A small helical binder for a MarR family regulator

The starting design was a helical minibinder of 75 residues that had no reliably predicted position on its target, a DNA-binding MarR family transcriptional regulator from Actinocorallia. All structures and outcomes described here were computed, and none came from an assay.

Target sequence: MSSKLETMTRWLSDQEQRAWRGLMDLHAELWSAVARDLQANSGLSQGDYAILACLSEAPGRRQRVTELAQTIRWERSRLSHQLSRMEKRGLVVRTECPEDARGAFAEITPDGLTVITAAAPEHVASVRRHLFDALTPEQVEALAEISAAVLDGLRQSSSAGMNGST

Starting binder sequence: MKKYYDQVIEALSNKDYKKAEEVLEEMKDKDPDQYEVLKELYEMAKEEGYSNVFYLQQVYFDILFDYLRRKKEEQ

In silico complex, binder last:
Amino acid sequence: MSSKLETMTRWLSDQEQRAWRGLMDLHAELWSAVARDLQANSGLSQGDYAILACLSEAPGRRQRVTELAQTIRWERSRLSHQLSRMEKRGLVVRTECPEDARGAFAEITPDGLTVITAAAPEHVASVRRHLFDALTPEQVEALAEISAAVLDGLRQSSSAGMNGST
Amino acid sequence: MKKYYDQVIEALSNKDYKKAEEVLEEMKDKDPDQYEVLKELYEMAKEEGYSNVFYLQQVYFDILFDYLRRKKEEQ
């Protein structure tokens, strides 16, 4: 450690480095494992599932496309591409809003509802198998606490709110 | 054989669209199925500015599974 930058930087400890690398690998590998199970068991991608789950729970089983994008935190073009693919499969339809020619609703079809209803139990089983079955109850609680603490910090740091400038 | 997926994801994560295009051109005739999938990912990522590696991976799998399903149905 000979550079002035390195001596001024508060690097991660060895323990923190292990935790950080573990978190990054876990996130990528867990997501991939669950996504592959979902495809194998139901023919759905994670994106398909997210849209169907959201629409199945929405009032009237439909939602304005712009609001759906906000709810699932997707860019508009990503959602538009996915909805087009799902329409071709008969899982959703888009209907124009008569009062807003630029607005459209996405609505889950009866076939889409059948598919998500059948997929949900196997998806939960996959999440249990790949994550929760490896954890003790204490670790599950710790995971929830860690997630909440970090998310609280991220949400506070995204604003210029009071930071104890005294 | 090169891991074209890894090279395209790395390029897009750095918003290096020229590098992504070079990889796509190199792979086009060598792995045409992956080319079609990664080309669509590239076009979407360039349009919207996606650069988070996990987000790119999620979009990639949405495209890949749709592509594979369509190819199976064309049989």
């Amino acid at each position: 450690m000979s550079s002035k930058l390195e001596t001024m930087t508060r690097w991660l400890s060895d323990q923190e480095q292990r935790a950080w690398r573990g978190l990054m690998d876990l996130h990528a590998e867990l997501w991939s494992a669950v996504a592959r199970d979902l495809q194998a068991n139901s023919g759905l991608s994670q994106g398909d599932y997210a849209i169907l789950a959201c629409l199945s729970e929405a009032p009237g089983r439909r939602q304005r496309v712009t609001e759906l994008a906000q709810t699932i935190r997707w860019e508009r073009s990503r959602l538009s591409h996915q909805l087009s693919r799902m329409e071709k499969r008969g899982l959703v339809v888009r209907t124009e809003c008569p009062e807003d020619a630029r607005g459209a609703f996405a609505e889950i079809t009866p076939d889409g509802l059948t598919v998500i209803t059948a997929a949900a139990p196997e998806h939960v089983a996959s999440v249990r198998r790949h994550l929760f079955d490896a954890l003790t109850p204490e670790q599950v609680e710790a995971l929830a606490e860690i997630s909440a603490a970090v998310l609280d910090g991220l949400r506070q740091s995204s604003s210029a709110g009071m930071n104890g400038s005294t | 054989m090169k891991k074209y997926y890894d090279q395209v994801i790395e390029a897009l994560s750095n918003k290096d669209y020229k590098k992504a295009e070079e990889v796509l051109e190199e792979m086009k005739d060598k792995d045409p199925d992956q080319y079609e999938v990664l080309k669509e990912l590239y076009e979407m990522a360039k349009e919207e500015g996606y650069s988070n590696v996990f987000y790119l991976q999620q979009v990639y799998f949405d495209i890949l599974f749709d592509y594979l399903r369509r190819k199976k149905e064309e049989q």

Each candidate carried one or more replacements in the binder and was compared with the parent, the best design up to that point.

Following E47D+D66N, predicted binding to the target was reduced. The replacements shortened an acid in the binder's third helix and neutralized another in its fourth. Neither parent nor candidate could be placed with confidence, so no contact explained the decline.

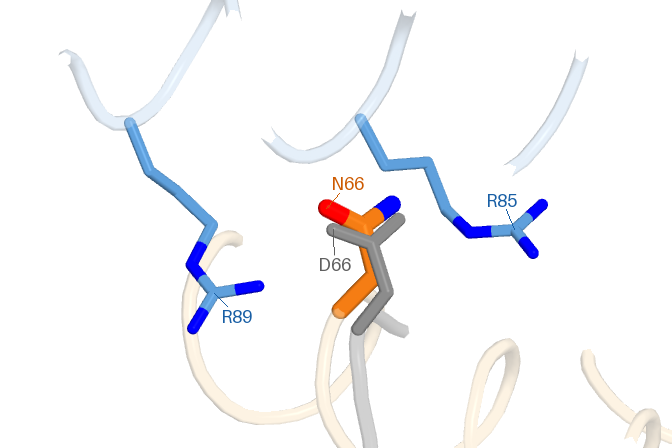
D66N beside target Arg85 and Arg89, with the old side chain gray, the new one orange and target residues blue. Each close-up shows one of several predicted models, with close polar atoms joined by dashes; the text follows the consensus of the predictions, so the two can differ.

The Q57L+D62N pair also compromised predicted affinity. Both replacements lay in the fourth helix, where one swapped an amide for hydrocarbon and the other removed a negative charge. The binder's position remained uncertain, and the starting design stayed the parent.

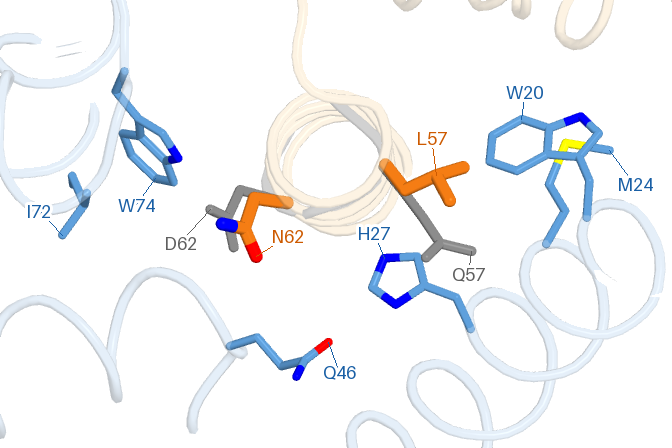
Q57L+D62N, with the old binder laid onto the new pose, near target Trp20, Met24, His27 and Trp74.

With E48D+R69W, the binder was expected to grip the target more tightly, and this candidate became the parent. It now had a defined position. Binder Asp48, in the third helix, hydrogen-bonded to target Ser77, while binder Trp69, in the fourth, lay against target Arg89. A flat indole ring suits an arginine neighbor, whereas the old arginine might have been repelled, but either replacement could have supplied the gain.

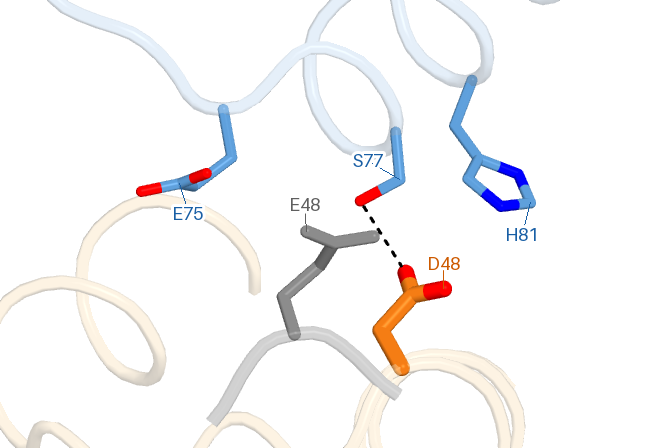
E48D with target Glu75, Ser77 and His81.

For Q57N+D62S+F65Y, computed binding went down sharply, and the defined position was lost. In the parent, binder Gln57 had no lasting contact, but Phe65 rested on target Ala35, Gln39 and Ser45. Binder Asp62 hydrogen-bonded to target Ser45 and the Gly47 backbone, formed a salt bridge with Arg78 and touched Gln82. A short, neutral serine probably could not sustain that network, although the new hydroxyl at position 65 may also have hurt.

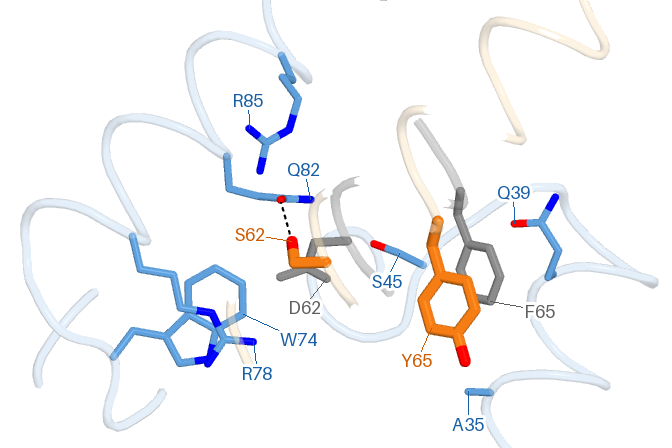
D62S+F65Y among target Ala35, Gln39, Ser45, Arg78 and Gln82.

Following V59W, modelled binding was reduced. Binder Val59, in the fourth helix, had nestled against target Arg78, and with tryptophan there the binder no longer docked convincingly. Since this replacement came alone, it suggested that the site had too little room for a large ring, even beside an arginine.

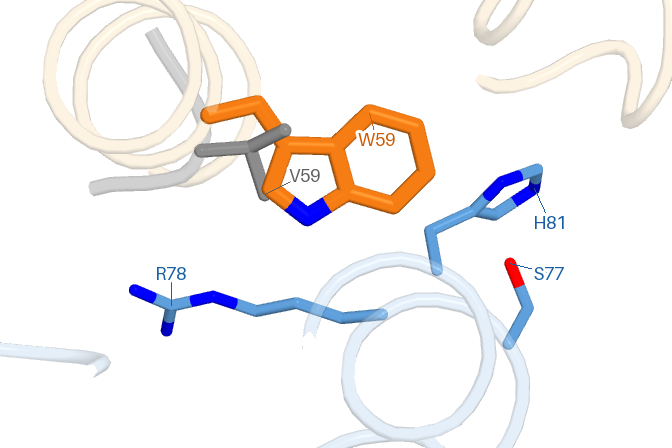
V59W next to target Ser77, Arg78 and His81.

The F54Y+Q57M pair greatly boosted predicted affinity and was carried forward. Binder Met57 settled against target Trp31, giving that ring a flexible, nonpolar partner where glutamine had made no steady contact. Binder Tyr54 only grazed target His27, against which phenylalanine had packed, and farther along the helix Trp69 picked up target Leu91. The methionine contact was a tempting explanation, but this pair could not separate the replacements.

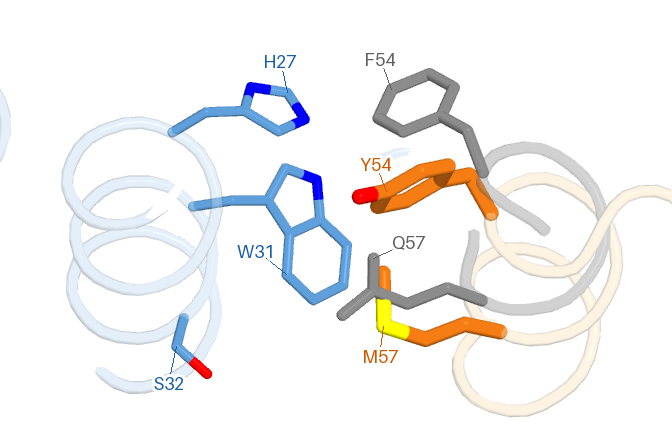
F54Y+Q57M facing target His27, Trp31 and Ser32.

Once Y55W+F65H+R70Q was introduced, the binder was expected to hold far more loosely than the parent, and its placement became uncertain. Binder Tyr55 had lain against target Arg78, Phe65 against Gln39 and Ser45, and Arg70 had just brushed Arg89. Extra bulk at position 55 or a more polar ring at 65 seemed likelier causes than losing that marginal arginine contact.

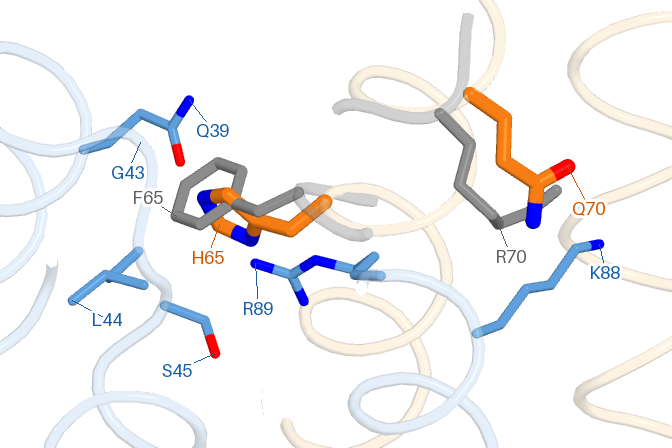
F65H+R70Q near target Gln39, Ser45, Lys88 and Arg89.

For Q58E+F65V, predicted binding went up, making this the new parent. Binder Gln58 had hydrogen-bonded to target Arg78; glutamate made this a salt bridge and also leaned on target Trp31. The smaller Val65 kept the contacts with target Gln39 and Ser45 and added Leu44. Elsewhere, binder Tyr54 reached target Ala28, Phe61 reached Arg36 and Leu68 reached Gln39, while binder Asp66 lost a salt bridge to target Arg89 and Trp69 left Gly43 and Leu91. The helix had apparently resettled, perhaps helped by both charge pairing and a more compact side chain.

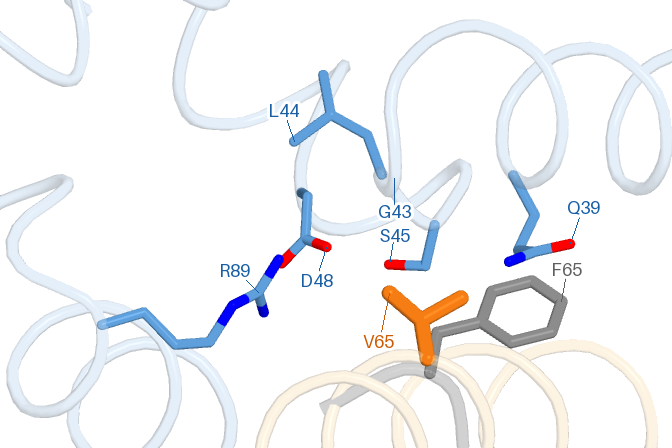
F65V among target Gln39, Gly43, Leu44 and Ser45.

Following D66Y, computed binding was enhanced, and the tyrosine was kept. Binder Asp66 had been touching target Arg85, whereas the ring spread across Arg85, Lys88 and Arg89. Basic side chains have long hydrocarbon stems, and covering them seemed to be worth more here than offering an opposite charge. The gain came even though binder Asp48 now sat close to the similarly charged target Glu75.

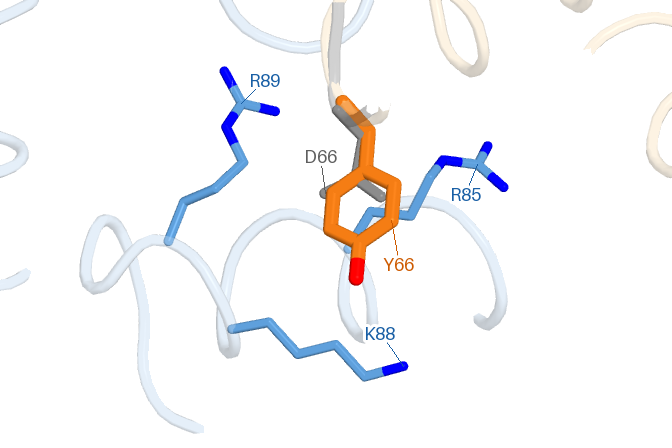
D66Y against target Arg85, Lys88 and Arg89.

The M44I+Y50H pair left predicted affinity about the same and was not adopted. Binder Ile44 touched target His81 as methionine had. In the loop between the third and fourth helices, His50 packed against and hydrogen-bonded to target Glu75, where tyrosine had only skimmed Glu75, Ser77 and Arg78. Binder Glu47, Asp48 and Phe61 also gained contacts, while Leu68 left target Gln39. Extra contacts did not guarantee a better design.

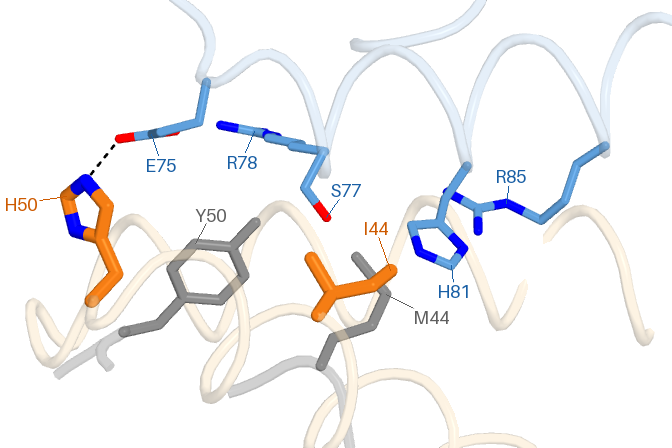
M44I+Y50H beside target Glu75, Ser77, Arg78 and His81.

With E40K+Y54W+Y55G, the modelled grip was looser than the parent's. Reversing the charge of binder Glu40, in the third helix, removed its salt bridge to target Arg85. Gly55 scarcely reached target Arg78, and glycine also tends to destabilize helices. Either loss could have outweighed binder Phe61's new contacts with target Gln39 and Ser45. Binder Trp54 simply kept tyrosine's partners, target His27 and Ala28.

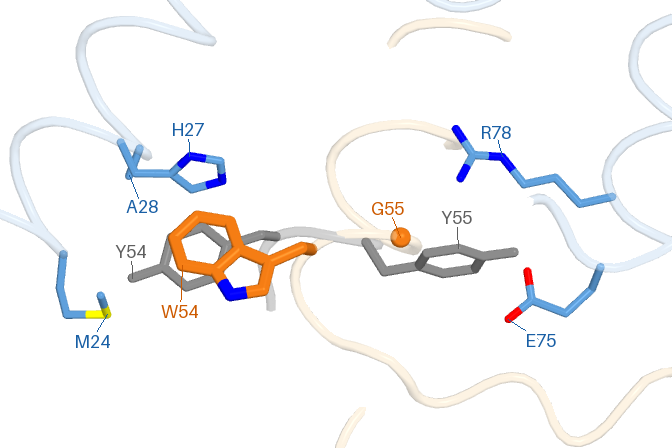
Y54W+Y55G near target His27, Ala28 and Arg78.

For M57Q, predicted binding stayed roughly where it was, and the parent was retained. The restored glutamine made only glancing contact with target Trp31. Binder Tyr54 lost target Ala28, and binder Asp48 moved away from target Glu75. Methionine was thus dispensable in this background, which cautioned against crediting it alone for the earlier large gain.

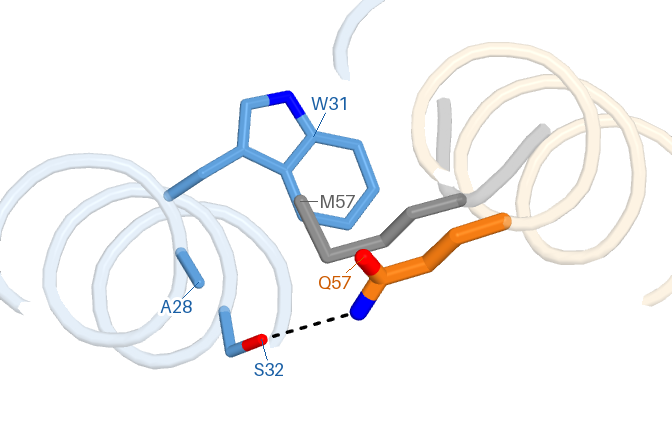
M57Q by target Ala28, Trp31 and Ser32.

Following E58V+D62Y, predicted binding was greatly reduced, and no dependable pose remained. Both binder acids had formed salt bridges with target Arg78; Glu58 had also touched Trp31, and Asp62 had hydrogen-bonded to Ser45 and the Gly47 backbone. Valine and tyrosine offered no negative charge, and the ring may have crowded a site that suited a short acid.

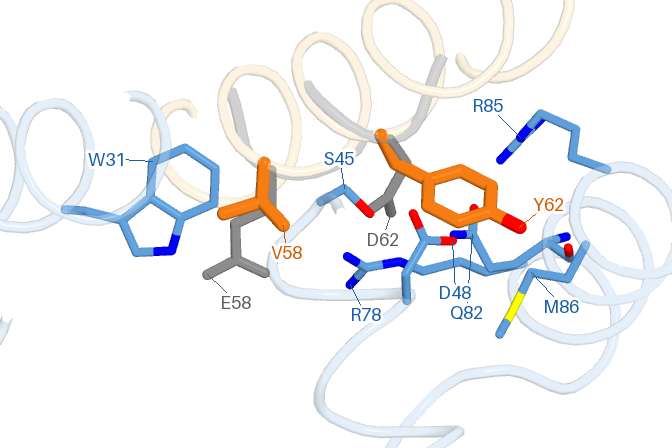
E58V+D62Y, laid onto the earlier design's pose, with target Trp31, Ser45, Arg78 and Gln82.

The Y54F+M57Q+W69R combination, which restored starting residues, compromised computed affinity. Binder Phe54 touched target His27 and Trp31 instead of His27 and Ala28, and Gln57 met Trp31 while hydrogen-bonding to Ser32. Binder Arg69 lost the hold that tryptophan had on target Arg89, and Leu68 slipped off Gln39. Because M57Q alone had been neutral, the cost more probably arose at position 54 or 69.

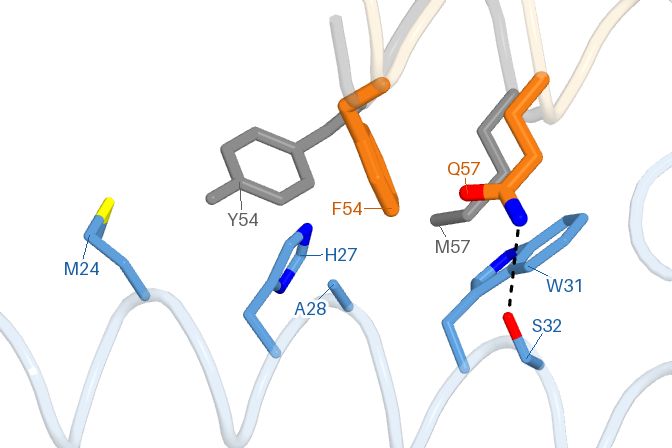
Y54F+M57Q with target His27, Ala28, Trp31 and Ser32.

Once M57L+I63T was made, the binder was expected to grip more loosely than the parent. Binder Leu57 still lay on target Trp31, Thr63 hydrogen-bonded to and packed against target Arg85, which isoleucine had hardly reached, and Trp69 gained Lys88. These contacts did not account for the decline, and the parent stood.

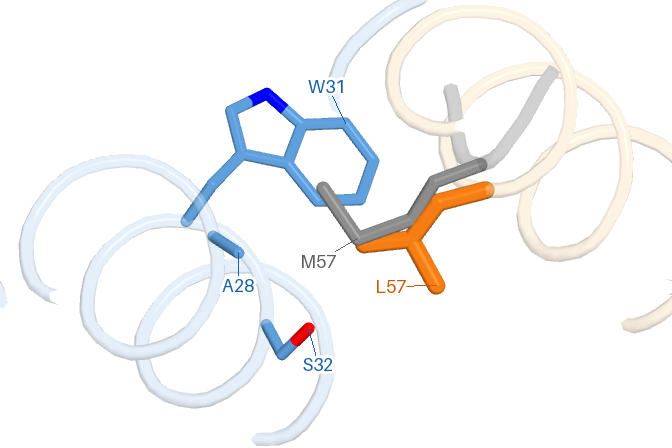
M57L beside target Ala28, Trp31 and Ser32.

For E58D+D62T+L68Q, modelled binding went down steeply, and the binder could no longer be placed reliably. Aspartate kept the charge at binder position 58 but shortened its reach toward target Arg78 and Trp31. Threonine removed the carboxylate that had engaged target Ser45, Gly47 and Arg78, and glutamine replaced a leucine resting on target Gln39. Disturbing the central acids was again a plausible cause, though not an isolated one.

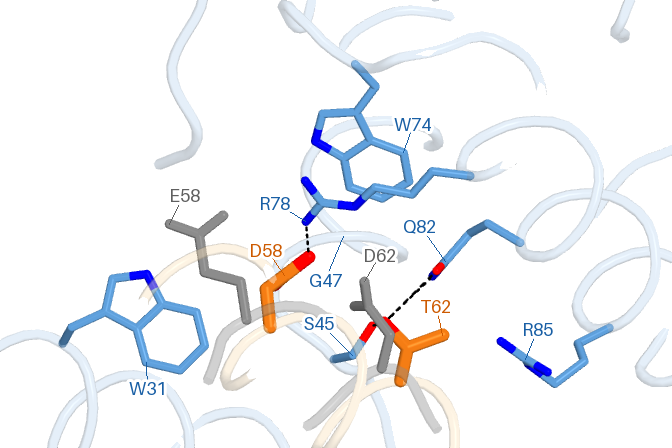
E58D+D62T among target Trp31, Ser45, Gly47 and Arg78.

Following M44R+Y50H+F61N, predicted binding was enhanced, and all three replacements were kept. Binder Arg44 preserved the contact with target His81, and His50 again packed against and hydrogen-bonded to target Glu75. Binder Phe61 had rested on target Trp31 and Ala35; asparagine touched Trp31 and Ser45 and hydrogen-bonded to the Gln46 backbone, which phenylalanine's ring could not do. The gain came despite binder Tyr54 losing target Ala28 and Asp62 losing its salt bridge to Arg78. Y50H had earlier been part of a neutral pair, which pointed tentatively to Asn61 or Arg44.

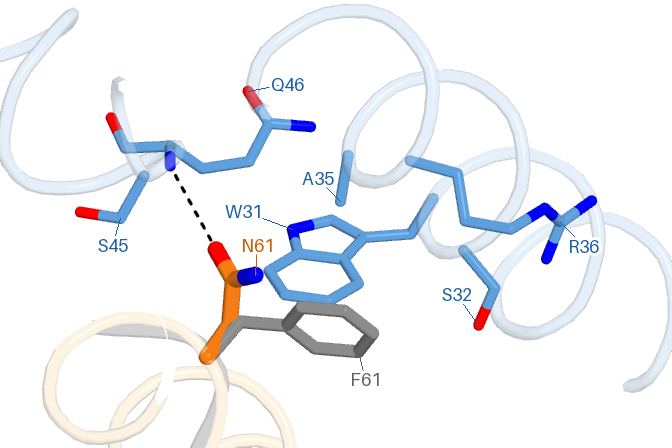
F61N near target Trp31, Ala35, Ser45 and Gln46.

That candidate was the best overall, with a confidently modelled interface and far better predicted binding than the start. It carried M44R+E48D+Y50H+F54Y+Q57M+Q58E+F61N+F65V+D66Y+R69W.

Final binder sequence: MKKYYDQVIEALSNKDYKKAEEVLEEMKDKDPDQYEVLKELYERAKEDGHSNVYYLMEVYNDILVYYLWRKKEEQ

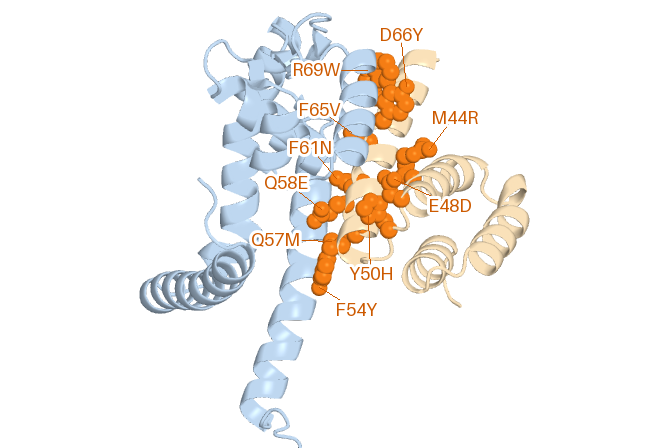
The whole final complex, with the target pale blue, the binder pale orange and side chains that differ from the start as orange spheres.

The predictions favored a binder whose fourth helix carried most of the interface, with polar residues at its center. Binder Glu58 paired with target Arg78, while Asn61 and Asp62 hydrogen-bonded along target Ser45 to Gly47. Toward one end, binder Tyr54 met target His27, Tyr55 and a small Val59 flanked Arg78, and position 57, beside Trp31, accepted methionine or glutamine. Toward the other, the models favored compact, nonpolar Val65 and Leu68 near target Gln39, and aromatic Tyr66 and Trp69 over the basic patch of Arg85, Lys88 and Arg89, with Tyr66 supported by its own single replacement. At the edge, binder Arg44 and Glu47 met target His81, Asp48 met Ser77 and His50 met Glu75.

The predictions argued most directly against tryptophan at binder position 59. They also disfavored every candidate that replaced Asp62, changed Tyr55, shortened Glu58 or put a polar ring at 65, although those replacements always came with others. On balance, they favored preserving the central acids and their hydrogen bonds and salt bridge, and placing aromatic rings where the target's basic side chains left room for them.